# Side-chain swaps at the interface of a nanobody and a Streptomyces alpha/beta hydrolase

Target, an alpha/beta hydrolase from Streptomyces: MESSVFRYPLHVRHPAPLEALRAEIRRLRHHGAEHIGVIGFSAGGHLAGLAALAPGAALDASVQFAVLGYAITSMETETYRPARMILLGEDASPDQRRATSLDALVTPSAPPFFLWHTAEDSYVPPEHTYRLAAALAAHDFPHTVHVFAHGPHSLGLARRAGEAAAWTSFAASWIAEQIHTPAG

Starting binder, a 124-residue nanobody: QVQLQESGGGLVQPGGSLRLSCAASGRALDLSVDGWFRQAPGKGREFVASILLIGGPTDYTDSVKGRFTISRDNAKNTMYLQMNNLKPEDTATYYCARMNFLFFEEVMIVDVHWGQGTQVTVSS

Predicted complex (target, then binder):
Amino acid sequence: MESSVFRYPLHVRHPAPLEALRAEIRRLRHHGAEHIGVIGFSAGGHLAGLAALAPGAALDASVQFAVLGYAITSMETETYRPARMILLGEDASPDQRRATSLDALVTPSAPPFFLWHTAEDSYVPPEHTYRLAAALAAHDFPHTVHVFAHGPHSLGLARRAGEAAAWTSFAASWIAEQIHTPAG
Amino acid sequence: QVQLQESGGGLVQPGGSLRLSCAASGRALDLSVDGWFRQAPGKGREFVASILLIGGPTDYTDSVKGRFTISRDNAKNTMYLQMNNLKPEDTATYYCARMNFLFFEEVMIVDVHWGQGTQVTVSS
Repeated sequence: MESSVFRYPLHVRHPAPLEALRAEIRRLRHHGAEHIGVIGFSAGGHLAGLAALAPGAALDASVQFAVLGYAITSMETETYRPARMILLGEDASPDQRRATSLDALVTPSAPPFFLWHTAEDSYVPPEHTYRLAAALAAHDFPHTVHVFAHGPHSLGLARRAGEAAAWTSFAASWIAEQIHTPAG
Repeated sequence: QVQLQESGGGLVQPGGSLRLSCAASGRALDLSVDGWFRQAPGKGREFVASILLIGGPTDYTDSVKGRFTISRDNAKNTMYLQMNNLKPEDTATYYCARMNFLFFEEVMIVDVHWGQGTQVTVSS
């Protein structure tokens, strides 16, 4: 797939992409941003989720909401090995794989999540979304989940994805609800 | 660095009209969403209206549909809320907000900015 969304941010393995994203969030905060959310798809969804859930965030790198579309959430499944190999290397240990699996990282201090996926996604099975949603539910953590019956693994905003294109309206409404909360 | 300044609030009788403005400083991004929120005393801040992208789709909370119209003048980097047929329950502090979407390393960062608020009071 030439326009694949399985690319992680360039250059290096975990934790370098996460550190770069957190540095950018800090930069925005130092320039006056107060209420920051992240949106990511596929491999970008995994990175966005790490920014929201992974330990070690300074307070000025915190994320106030996350929107994940057809996201890779687990590094413990074998359903999409190339993304794991790019991020963690060929010989990642079970501990490394678990430490980058979003469902294993959920804590009570996590921000609210909006998740969407399609049931027919053959590149990133919807199990990824189900695993994260179950973990959020187990911690009584705010989340919204939409799984559309049809649609392939989509790119970007999914404007041409049939009924899955409705996710943009659902996400926009959900984001608007999150931004009514003052920074803090 | 985005800063937002509301204006146009005031005291108006039931059935009257007001037009709120939200002037923005700083860069307008192609992937921005502007919105109005309001907060009555003792209540949380509630969504009123939003406008997606340049002159794009709008959305409204049910209680203001047909009475309020959100619009945006991109040349002036300014958003407006036309409020007609105002009711006492519309009394609140009105805040404008902008969400800027910034693409960074396959992640879209959402940077949310709030105005300081303008008072709208609807009473006889």

The site is a largely hydrophobic surface of strands and flanking helices. The binder's CDR3 loop runs alongside a target strand, with M108, V110 and V112 making backbone hydrogen bonds to target I39, G37 and H35, respectively. Binder V107 sits among target L21, V38, G44, L47 and A48, while binder L102, F104 and I109 cover the target helix spanning A20 to L28. The binder's framework residues F37, R45 and W114 meet the target between A176 and H180.

All structures and binding outcomes here come from computation, not experiment. Numbering is sequential along each chain and follows no antibody scheme. Each variant is built on and compared with the reference, the best design so far.

## The CDR3 strand and its flanking helices

There is reason to expect that L102I+I109F weakens binding. Binder position 102 rests against target L28 with either side chain. F109 reaches target I25 and V38 but gives up L21, and binder V110 loses its close fit against target G37. The ring may sit less well than isoleucine between helix and strand, although its effect is not isolated. The starting design remains the reference.

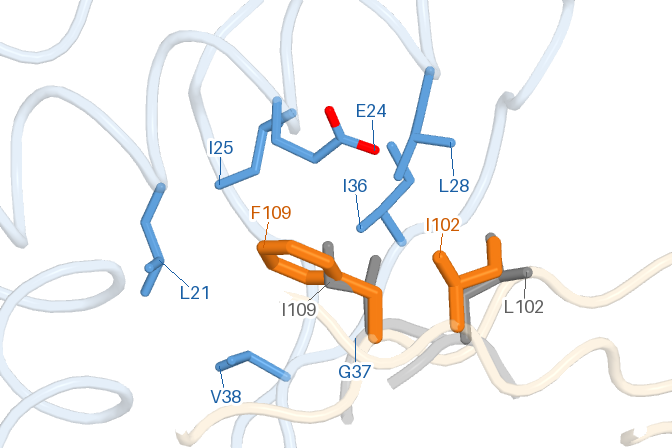
Binder swaps I109F and L102I are shown near target L21, I25, L28 and V38, with old side chains gray, new ones orange and target residues blue. Here and below, any dashes link polar atoms that lie close in one sampled model; a bond that most other predictions lack is treated as absent in the text.

With M99L+E105Q+V107F+V110A, predicted binding moves sharply downward. The variant has no reliable placement on the target, so only the old contacts offer clues. Phenylalanine may overfill the pocket around binder V107, and alanine would cover less of target I39 and F65 than V110 does. Binder M99 and E105 only graze the target in the reference.

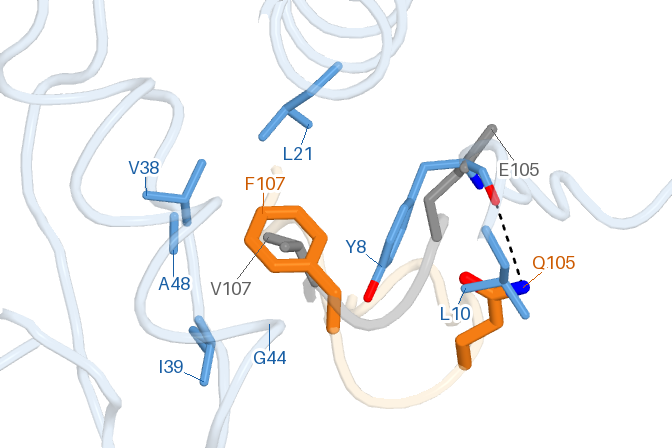
Binder swaps V107F and E105Q are shown with target L21, V38, G44 and A48.

Weaker binding is computed for D59S+I109T. Binder I109 lies against target L21, E24 and L28, whereas the smaller, polar threonine keeps only L28, and V110 again loosens against target G37. Binder S59, in CDR2, adds just a glancing contact with target S169. Lost hydrophobic cover on the helix is the likelier cause.

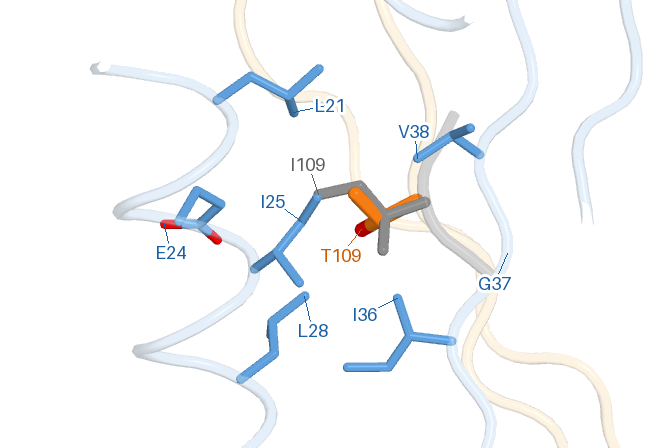
Binder swap I109T is shown with target L21, E24 and L28.

L102I+F104Y+E105F+V110Q can be expected to make binding much weaker. No dependable bound structure emerges. Glutamine at binder position 110 would bring a polar amide against target I39 and F65, whose side chains cannot hydrogen-bond with it. The other swaps, all along the target helix from A20 to L28, may contribute.

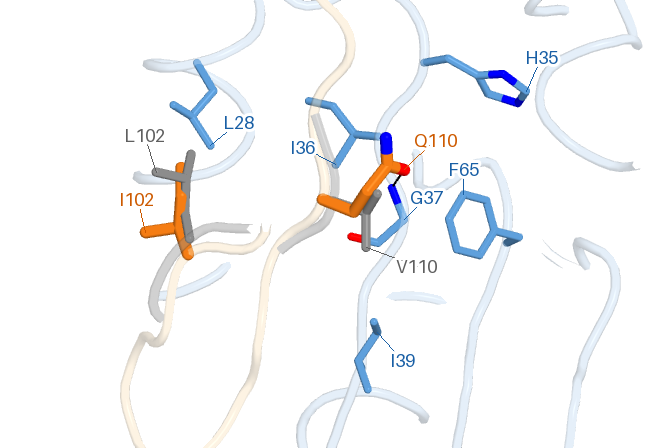
Binder swaps V110Q and L102I are shown with target L28, G37, I39 and F65.

For A97L+V107R, the predicted direction of binding is steeply downward. The binder's position on the target becomes uncertain. Binder A97 has no lasting target contact, but V107 is surrounded by nonpolar target residues such as L21, V38 and L47. Burying a long, charged arginine there is probably costly, though L97 could also disturb the base of the loop.

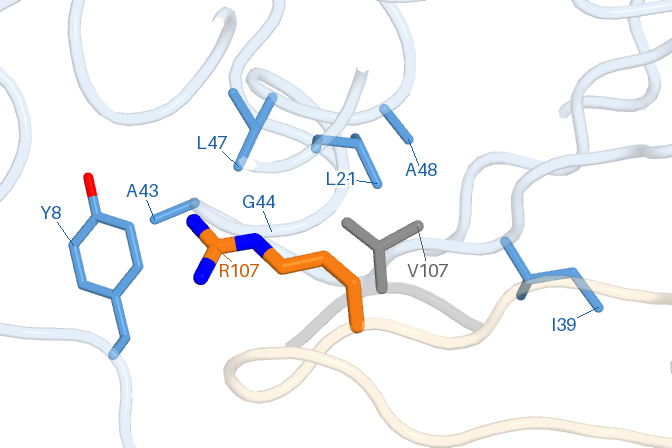
Binder swap V107R is shown with target L21, G44, L47 and A48.

The calculation gives far weaker binding for F104Q+V107L+V110N+V112I. The new contacts cannot be assigned with confidence. Binder positions 107 and 112 stay aliphatic but grow, while polar amides replace the ring on target A20, L21 and E24 and the valine on target I39 and F65. Crowding, lost nonpolar contact or both could be responsible.

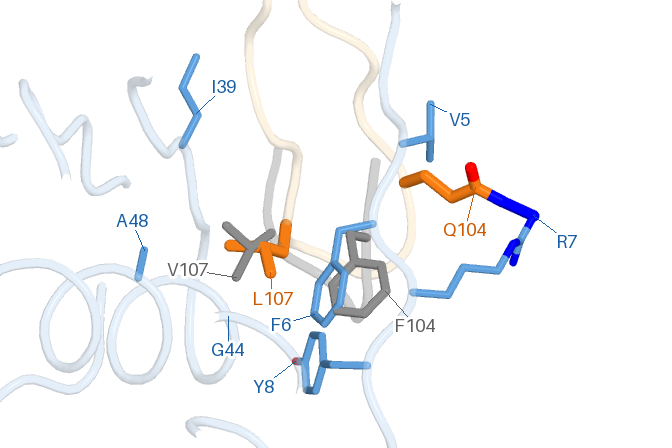
Binder swaps V107L and F104Q are shown with target F6, Y8, I39, G44 and A48.

There is reason to expect much weaker binding from V107I+M108D+D111N+V112I. This variant also lacks a trustworthy bound arrangement. Most of its swaps are conservative, but M108D puts a negative charge where methionine lies against target I39. That is a plausible cause, as is extra bulk at binder positions 107 and 112.

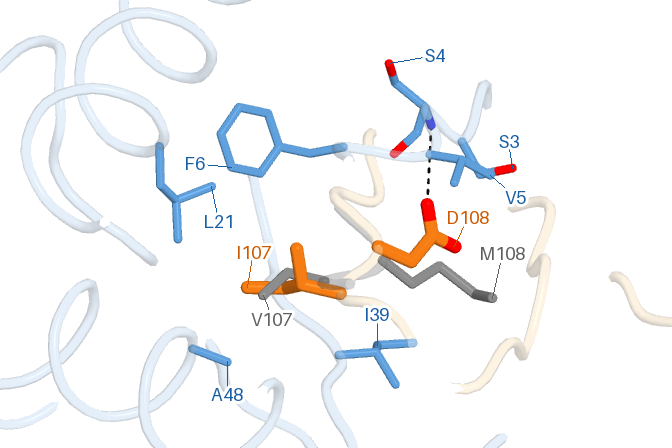
Binder swaps V107I and M108D are shown with target F6, L21, I39 and A48.

Predicted binding falls a long way with F104K+I109Y+V110A+D111S. The model cannot place the binder reliably. Tyrosine adds bulk where I109 fits against target L21, E24 and L28, alanine shortens the side chain over target I39 and F65, and lysine replaces the ring on the helix. These effects cannot be separated, and the reference is still the starting design.

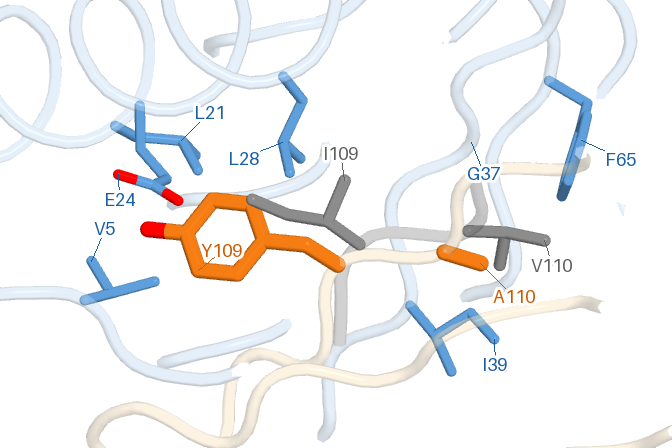
Binder swaps I109Y and V110A are shown with target L21, L28, I39 and F65.

## The ends and middle of the paired strand

Tighter binding is computed for E106G+D111E. Binder D111 only brushes target A33 and H35, whereas the longer glutamate settles against A33. Position 106 stays in light contact, shifting from target G40 and G44 to S4, V5, R7 and G44, and binder F103 gains contact with target V5. Glycine may ease the turn into the pocket while glutamate adds reach, but neither is tested alone. Both swaps enter the reference.

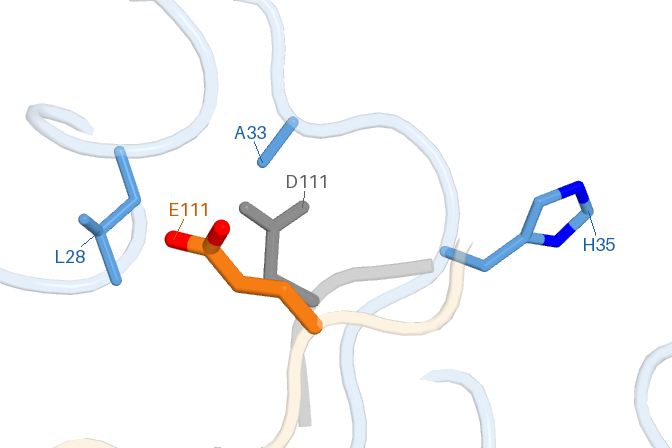
Binder swap D111E is shown with target L28, A33 and H35.

G106L+V110H is expected to weaken binding greatly. No well-defined complex is obtained. Leucine removes the flexibility of binder G106, and histidine sets a larger, polar ring where V110 meets target I39 and F65. Either could disrupt the strand pairing, and neither is kept.

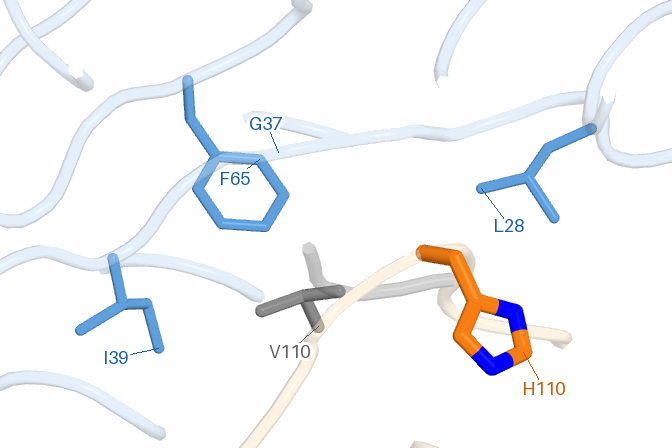
Binder swap V110H, laid onto the earlier design's pose, is shown with target G37, I39 and F65.

With P57N+M99F+L102N+M108F, predicted binding moves upward. Binder F99 reaches target I175, where M99 has no persistent contact in the reference. F108 keeps the backbone hydrogen bond and side-chain contact with target I39 and extends to target F41. Binder N102 still meets target L28, I109 gains target I25, and binder N57 stays off the interface. The new rings plausibly help by covering more hydrophobic surface, though their shares are unknown. All four swaps are carried forward.

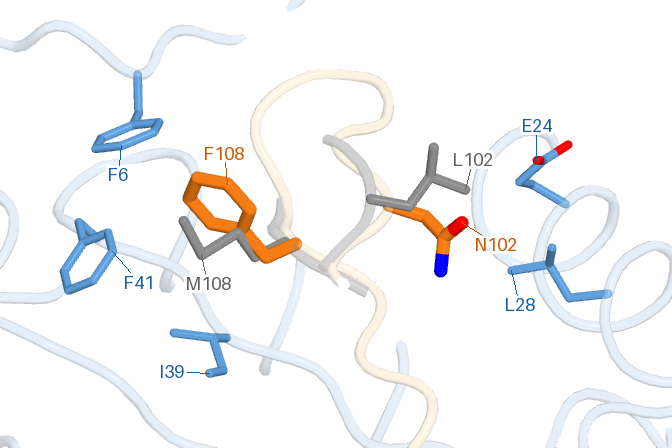
Binder swaps M108F and L102N are shown with target L28, I39 and F41.

## The helix face and neighbouring strand

There is reason to expect that T58D+F104W+V107M+V112L makes binding weaker. W104 keeps the helix contacts and adds target P9, but M107 loses target V38 and L112 loses target F65. The binder shifts, its R45 loses a hydrogen bond to target H180, and its D58 lacks threonine's faint contact with target R159. The longer side chains may seat less well than the compact valines. The reference is unchanged.

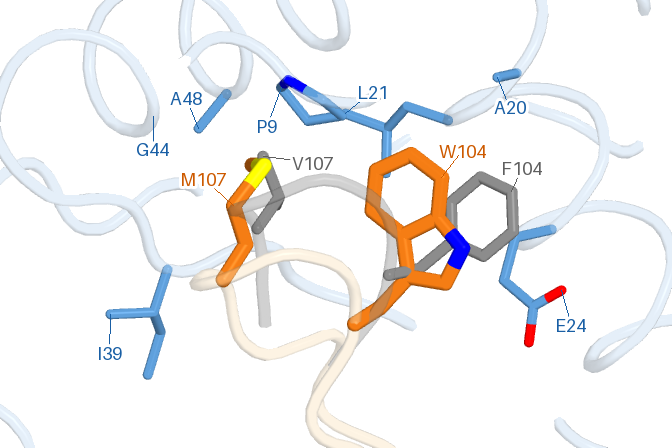
Binder swaps V107M and F104W are shown with target P9, A20, L21, E24 and A48.

For F104L+E111K, predicted binding drops steeply. L104 retains target E24 but no longer covers A20 and L21, and the hydrogen bond from binder R45 to target H180 disappears. K111 keeps target A33 and adds L28, while reversing the charge at that position. The exposed helix or the charge reversal may matter, but the contacts do not clearly explain so large a drop. Neither swap is kept.

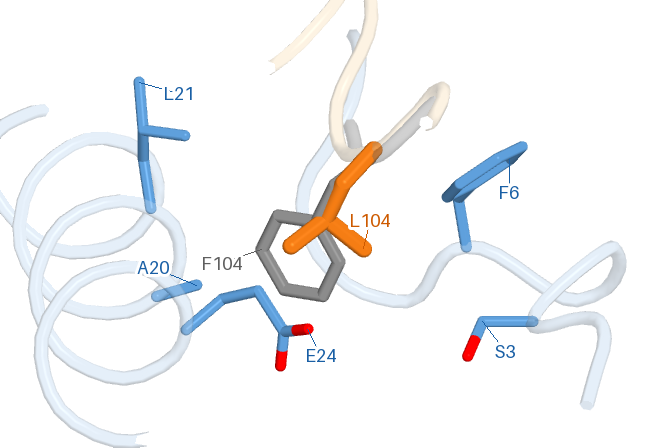
Binder swap F104L is shown with target A20, L21 and E24.

The calculation gives tighter binding for L29A+D30R+F103P+F104K. K104 spans target A20, L21 and E24 as phenylalanine does, probably with its long aliphatic stem, and its positive charge may suit E24. Binder E105 gains target A20 and W114 gains target H180, although the F108 side chain leaves target I39. Binder positions 29, 30 and 103 have no stable target contact in either design, so any effect is presumably indirect, such as proline shaping the loop. F104K also appears in an earlier, poorly predicted variant, which suggests that its context matters. This variant becomes the reference.

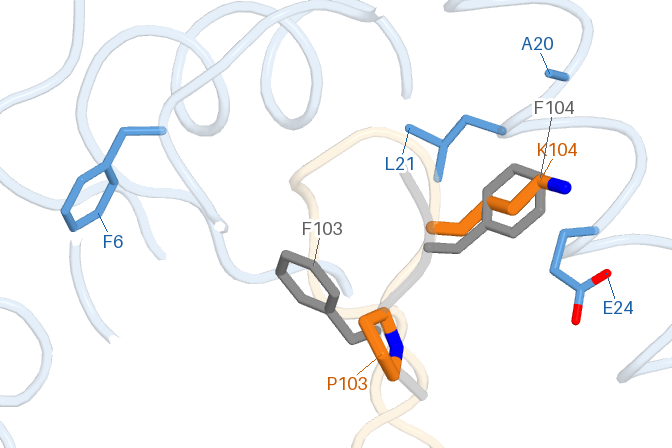
Binder swaps F104K and F103P are shown with target F6, A20, L21 and E24.

R27K+F108L+V110L+E111D can be expected to make binding far weaker. The backbone hydrogen bonds to target I39 and G37 persist, but L108 trades target F41 for M1. L110 additionally reaches target I175, while binder F99 loses I175, V112 loses target F65 and W114 loses target H180, so the larger side chain may displace its neighbours. Binder F101 gains target I39, D111 keeps target A33, and binder K27 lacks arginine's light touch on target L28. The reference stands.

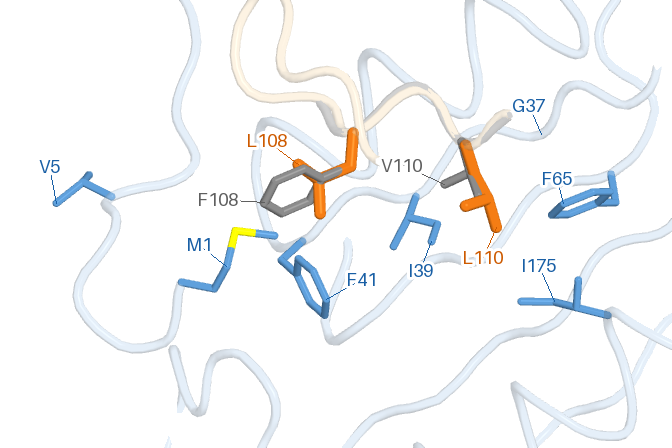
Binder swaps V110L and F108L are shown with target M1, I39, F41, F65 and I175.

## The interface as a whole

The best design carries L29A+D30R+P57N+M99F+L102N+F103P+F104K+E106G+M108F+D111E. It is predicted to bind far more strongly than the starting design, and its interface is modelled with confidence.

Final binder: QVQLQESGGGLVQPGGSLRLSCAASGRAARLSVDGWFRQAPGKGREFVASILLIGGNTDYTDSVKGRFTISRDNAKNTMYLQMNNLKPEDTATYYCARFNFNPKEGVFIVEVHWGQGTQVTVSS

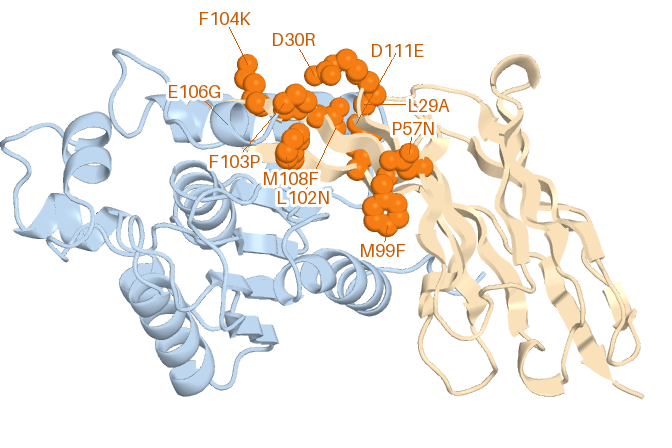
The final complex is shown with the target pale blue, the binder pale orange and the side chains that differ from the start as orange spheres.

The predictions favor a CDR3 that pairs its backbone with target H35, G37 and I39 and anchors itself with compact, branched hydrophobic side chains. These are binder V107 in the pocket by target V38 and A48, I109 against the target helix from L21 to L28, V110 over target I39 and F65, and V112 against target F65 and I179. Every variant that alters one of these has weaker predicted binding, although each also carries other swaps.

Around that core, the predictions favor phenylalanine at binder positions 99 and 108, facing target I175 and F41, and a side chain at 104 that spans target A20, L21 and E24, as lysine or phenylalanine does. Binder G106 and E111 are favored as a pair, and position 102 tolerates polar asparagine. The binder's framework residues F37, R45 and W114 complete the interface at target A176 and H180. The predictions argue against polarity, charge or a change of size at the core positions, even valine to leucine, and leave more room for new contacts beside them.